# Mutating a minibinder against a bacterial DinB-like domain-containing protein

Target sequence: MFLEDFRRTIESSAERLRSITEEQSETGRAEGKWSPKEIVGHLIDSAANNHQRFVRGQFSENMVFPGYDQNQWNEVQQYARESWPLLVELWRLYNLHLLHVMSCADREKLKRSHGEHSLNKIAWELVGEKEPATLEYVMRDYVEHLKHHLSQIFGDSV

Starting binder: QLTLEEKFTNLYEAAQFVIENKELEESGDEPPEGYDYSPEDISARIERAEKRLRRLAKEIKEEFGIDPLFV

Here is the predicted structure of the unmutated complex.
Amino acid sequence: MFLEDFRRTIESSAERLRSITEEQSETGRAEGKWSPKEIVGHLIDSAANNHQRFVRGQFSENMVFPGYDQNQWNEVQQYARESWPLLVELWRLYNLHLLHVMSCADREKLKRSHGEHSLNKIAWELVGEKEPATLEYVMRDYVEHLKHHLSQIFGDSV
Amino acid sequence: QLTLEEKFTNLYEAAQFVIENKELEESGDEPPEGYDYSPEDISARIERAEKRLRRLAKEIKEEFGIDPLFV
């Protein structure tokens, strides 16, 4: 299962994020692009929205989950006004909790095939509207999106 | 197992996703309701959808002998 890889990603990335100074975390990568602090804030918002998907997906009849406007969430959250060490720790701890939720999920619930879902709208790796999908896919897809954003911060493959 | 018809449906959906999201990227318009969206994600999502489209086309060609990209 991919959970050991996710644990390693959380812990190694948190260490790398801690080595970034407050000033560096607020420096944009290019004009119009998110700073490291904005990216980590987005990853916290992603954790919050996917936390609900991982929990609800274990007892709902379908996987039709609401999407969210990531820019509006980032704007409302005012992450620029929070300290970098606090955001890094929140991101780390929240994802460790998501890892716990994933690791405790019943294998049959993870692998249950759902014909009704919104993964054509919300998945990082596109799933066709009529293509069956599983909650395990949603969890794996979450981790791939998280790695994508960490790679943006670090400038290398995570 | 997907049928030929289902594979073409998935191919069309991937192509539609690419077209619609390139238009959103160019216009700066707000996304349709229900989508996870941000400018930081949109170009990477387009790239992944293009990769999926090419993979689906290859699968259709290999399995059914039909090249959907050169019909």

All structures and changes in binding described here came from computation, and none was measured.

## The binder's central loop and second helix

The first mutant, D36S/D41T, was predicted to bind worse than the starting design. In the binder's loop, D36 had formed a salt bridge with target R53 and hydrogen bonds to the backbone of Y68 and K121. On helix 2, D41 had hydrogen-bonded to target H145 and H149. The mutant could not be placed reliably, so the cost of removing either carboxylate was unclear.

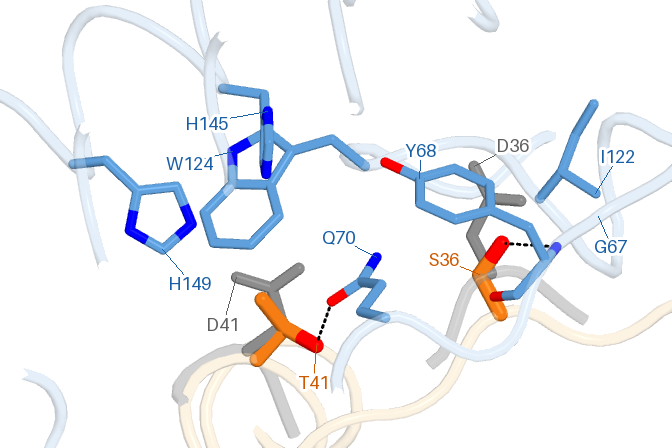
D36S/D41T, with old side chains in gray, new ones in orange, and target residues including Y68, W124 and H145 in blue. Only one of the repeated predictions is pictured each time, with dashes for its possible hydrogen bonds; the description keeps to bonds found in a majority of the models.

D41F/R48N outperformed the starting design in silico and became the best design so far. F41 traded the histidine hydrogen bonds for packing against target Q70, W124 and H145. Further along helix 2, the shorter N48 gave up a salt bridge with target E125, and its amide hydrogen-bonded to the backbone of W124. Either mutation could have supplied the gain.

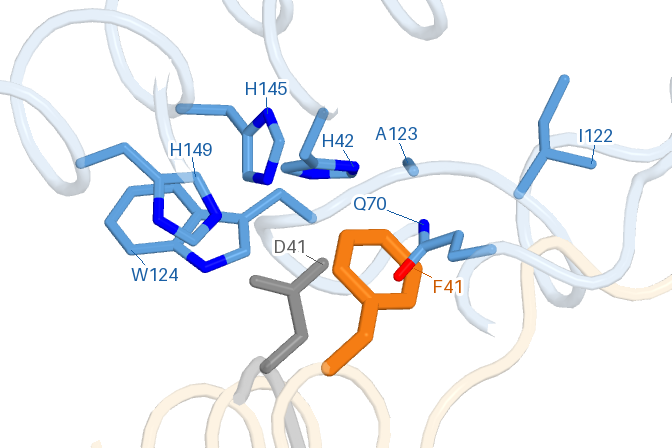
D41F among target Q70, W124, H145 and H149.

## The N-terminus and both helices

Adding L2Y/F17I was predicted to strengthen binding, and both mutations were kept. L2 had lacked a lasting partner, whereas Y2 hydrogen-bonded to the backbone of target P132. On helix 1, I17 preserved the hydrophobic contact with target L126 using a smaller side chain, and binder N10 came to rest against target E131. The two contributions were not separated.

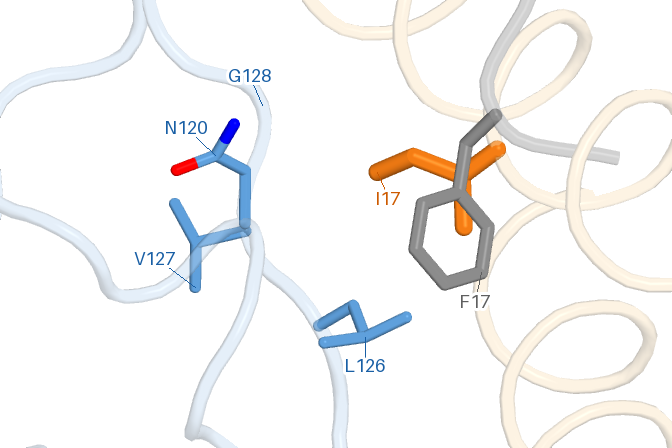
F17I beside target N120, L126, V127 and G128.

E13L/F41L/R55E was a far poorer predicted binder than the best design so far. Leucine could not reproduce the hydrogen bonds from binder E13 to the backbone of target E129 and K130. L41 still touched target W124 but no longer Q70 or H145, and reversing the charge at binder position 55 removed a salt bridge with target E125. Any of these losses may have mattered.

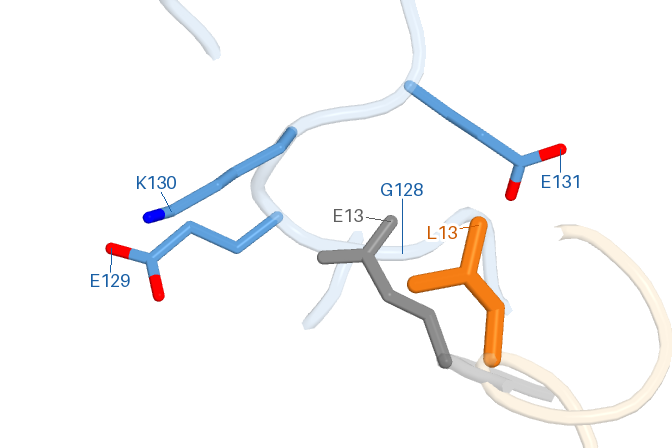
E13L alongside target G128, E129, K130 and E131.

## Around the central loop

D36L/F41S was predicted to destabilize the complex greatly, and no dependable binding arrangement emerged. Leucine lacked the charge that had paired binder D36 with target R53, while serine offered little of the surface that binder F41 had laid against target W124. The blame could not be divided between them.

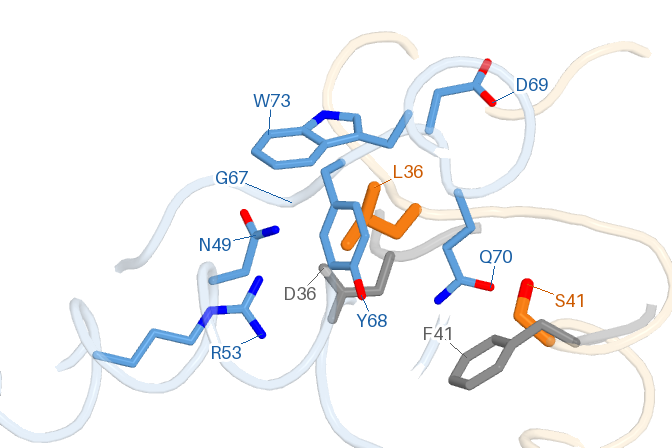
D36L/F41S laid onto the earlier design's pose, near target R53, Y68 and Q70.

Y35F/R45L underperformed by a wide margin in silico. Binder Y35 had leaned on target K121 and shared a backbone hydrogen bond with Y68, while binder R45 had hydrogen-bonded to the backbone of target K121 and A123. Both mutations removed polar groups, but the mutant's position was too uncertain to trace the consequences.

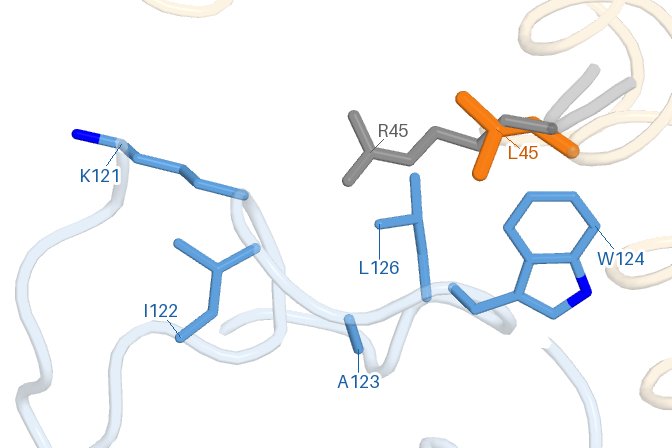
R45L near target K121, A123, W124 and L126.

Y35F alone was predicted to bind much worse, so this mutation could have sufficed for the previous result. F35 kept both the packing on target K121 and the backbone bond to Y68, although binder N48 stopped packing against target E125. These contacts did little to explain why losing a hydroxyl cost so much.

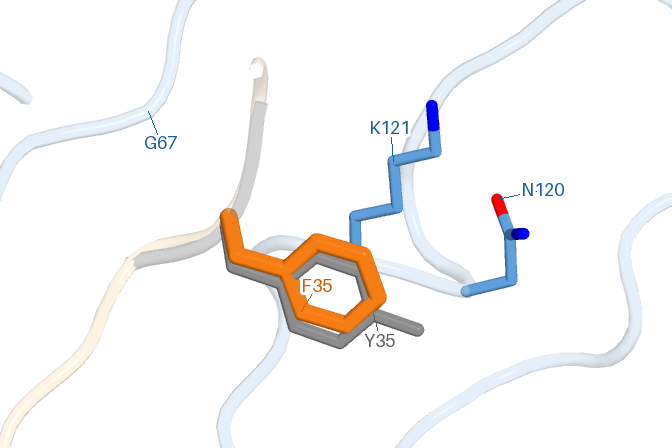
Y35F with target G67, N120 and K121.

## The edges of the interface

Y2K/E40Q/R55K was predicted to weaken binding. K2 exchanged the hydrogen bond to target P132 for a salt bridge with E131, and binder Q40 added a hydrogen bond to target N71. K55, though still positive, lost the salt bridge with target E125, perhaps because lysine has less reach than arginine. New polar contacts did not guarantee a better design.

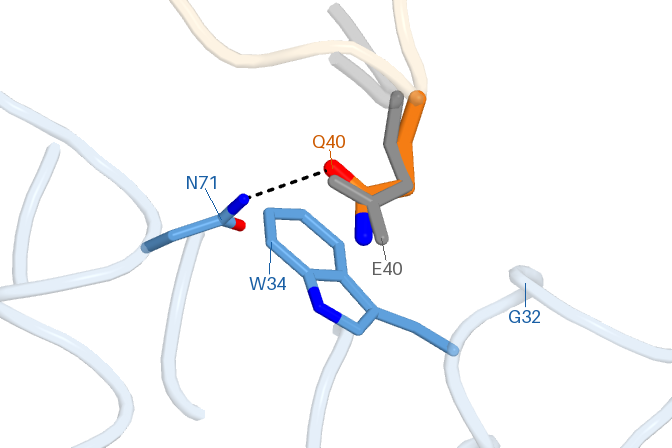
E40Q next to target G32, W34 and N71.

## The loop and its flanking helices

Y35K/D36S was a much poorer predicted binder, with no trustworthy placement on the target. It put a positive charge where binder Y35 had met target K121 and removed the acid facing target R53. An electrostatic mismatch with these basic residues was a plausible cause.

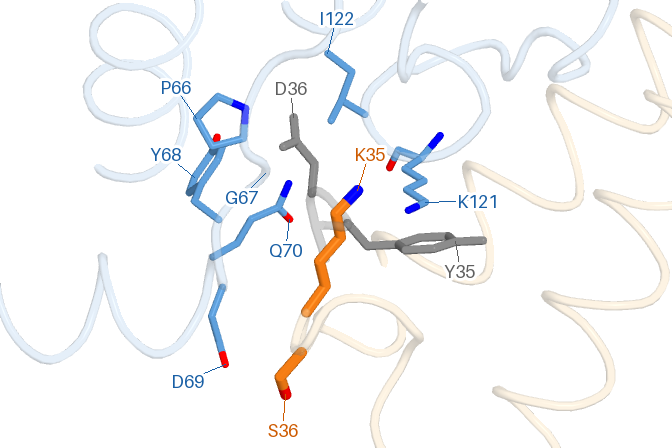
Y35K/D36S laid onto the earlier design's pose, near target Y68, K121 and I122.

The single mutation Y37R was predicted to weaken binding sharply. In the binder's loop, Y37 had made main-chain hydrogen bonds with target Y68 and Q70. Arginine has the same backbone groups, yet the mutant could not be positioned with confidence, suggesting that the aromatic side chain helped shape or seat the loop.

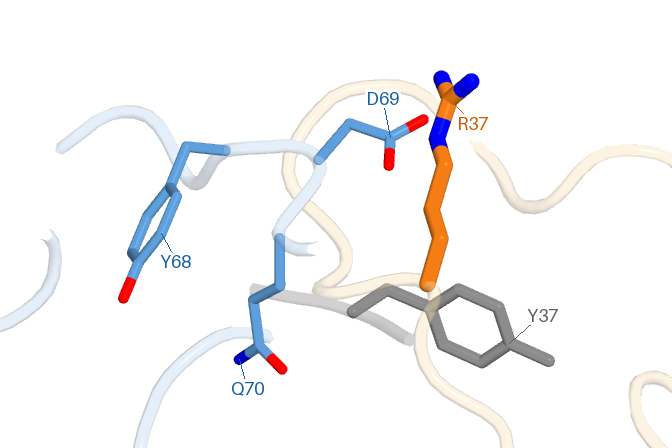
Y37R beside target Y68, D69 and Q70.

N10I/P39K/R45L was predicted to stabilize the complex and became the best design so far. I10 retained the contact with target E131, and K39 lost proline's marginal contact with target N71. L45 replaced arginine's hydrogen bonds to the target backbone with packing on W124. Binder Y37 also came against that tryptophan, while binder Y35 and Y37 released their backbone bonds to the target and D36 gained one to target Q70. Better hydrophobic coverage of the indole ring may have explained the gain, although no mutation was isolated. R45L, discarded earlier alongside Y35F, was evidently acceptable in this combination.

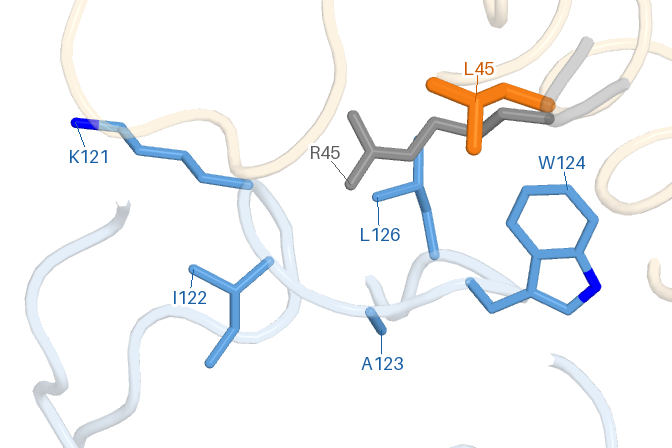
R45L facing target I122, A123, W124 and L126.

Y35E/S38T/N48Q was predicted to bind far worse and yielded no reliable model of the complex. It removed the aromatic ring resting on target K121 and lengthened the amide side chain that had reached the backbone of target W124. Binder S38 had only grazed target N71, making the other mutations likelier, though unproven, causes.

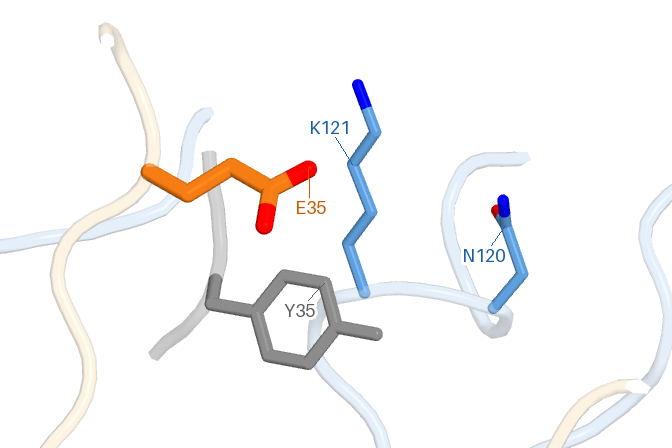
Y35E laid onto the earlier design's pose, with target N120 and K121.

Y35F, now made in the design carrying L45, again underperformed heavily in silico. Phenylalanine lay against target K121 just as tyrosine had, so the contacts offered no explanation. The same result in two backgrounds nevertheless pointed to a role for the hydroxyl.

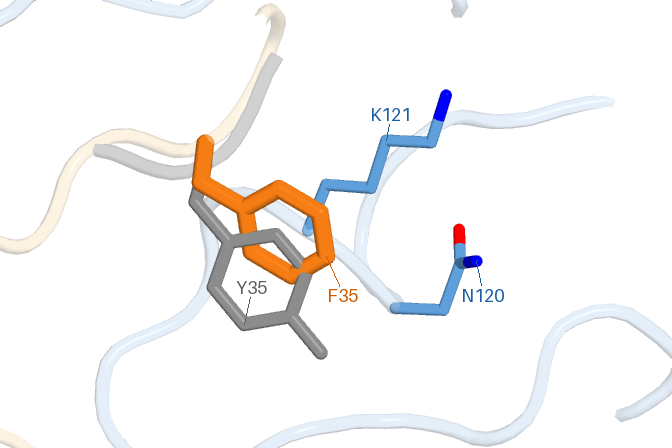
Y35F next to target N120 and K121.

## The helix faces and the nearby loop

I17K was predicted to destabilize the complex severely. Binder I17 had nestled against target L126 and V127. Lysine kept the L126 contact and added a hydrogen bond to the backbone of target N120, but lost V127. Placing a charge on this hydrophobic patch probably cost more than the new bond returned.

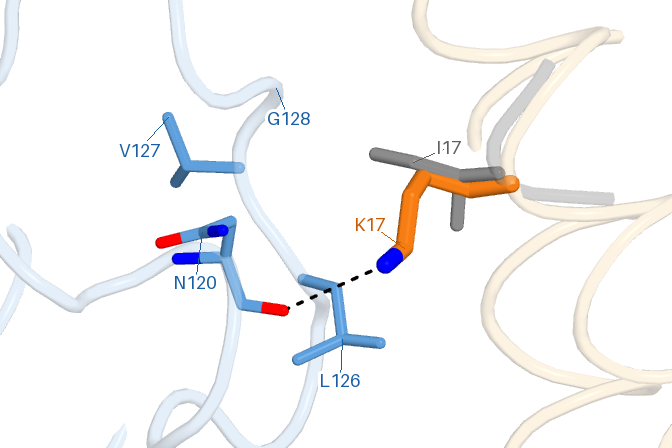
I17K near target N120, L126 and V127.

F41D, which restored the starting residue, was predicted to strengthen binding and was carried forward. F41 had packed against target W34, W124 and H149, whereas D41 merely brushed target Q70. Elsewhere, binder Y2 gained packing on target P132, and binder D36 lost its hydrogen bond to target Y68. These contacts did not readily explain the improvement. The result hinted that R48N had driven the earlier D41F/R48N gain, though the surroundings had since changed.

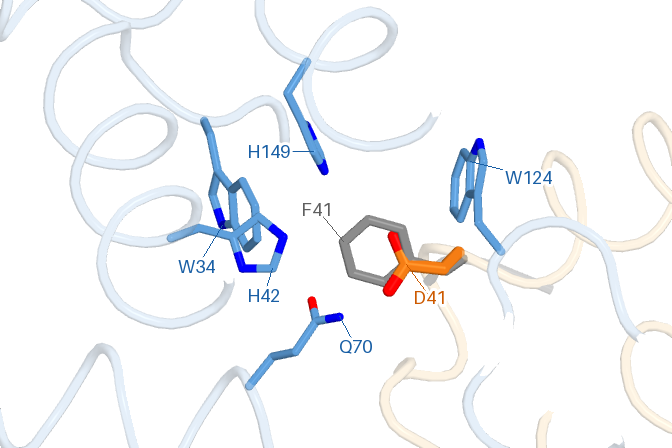
F41D among target W34, Q70, W124 and H149.

E33A/E40D left predicted binding essentially unchanged and was not kept. Binder position 33 only skimmed target K121 with either side chain, and shortening binder E40 removed a faint contact with target N71. Despite some shifts elsewhere, both positions appeared peripheral.

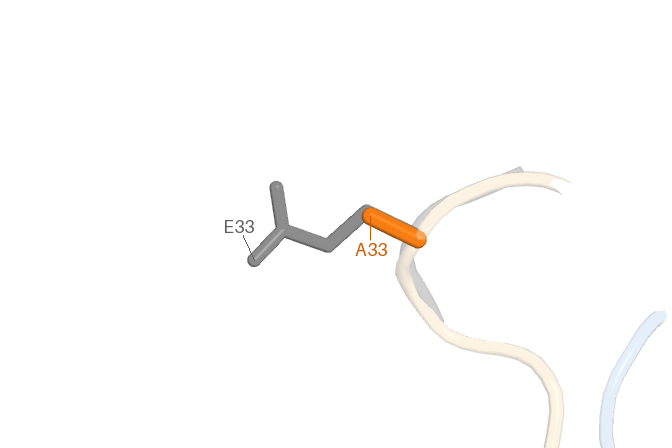
E33A, with no target residue close enough to be drawn.

## The whole interface

The best design overall carried L2Y/N10I/F17I/P39K/R45L/R48N. It was predicted to bind far better than the starting design, and its interface was modelled with confidence.

Final binder: QYTLEEKFTILYEAAQIVIENKELEESGDEPPEGYDYSKEDISALIENAEKRLRRLAKEIKEEFGIDPLFV

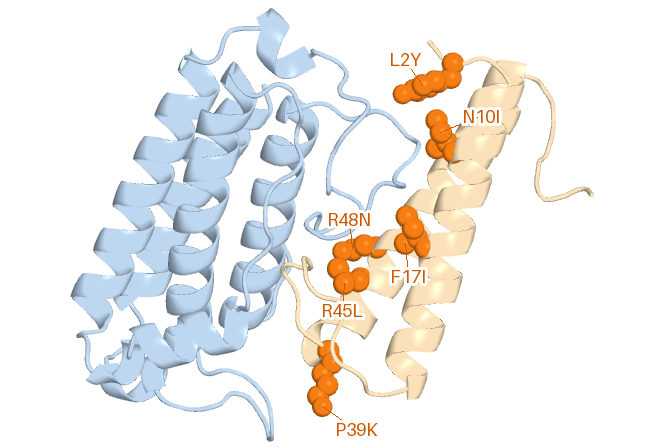
The final complex, with the target in pale blue, the binder in pale orange, and side chains that differ from the start as orange spheres.

The predictions favored a binder that followed the target loop from K121 to P132. At its center, target W124 was covered by the aromatic Y37 and nonpolar A44 and L45 of the binder, while the short amide of N48 bonded to its backbone. Target L126 suited a hydrophobic partner such as I17. Around this core, binder E13 hydrogen-bonded to the target backbone, R52 and R55 paired with target E125, and R52 also reached target E131.

In the binder's loop, the predictions favored tyrosine at positions 35 and 37. They also supported an aspartate at 36 opposite target R53, although that residue was only ever changed together with others. Position 41 did better with aspartate than phenylalanine in the final setting, and positions 33 and 40 tolerated alanine and aspartate, respectively. The clearest things to avoid were removing the hydroxyl of Y35 and putting a positive charge at 17 or 37.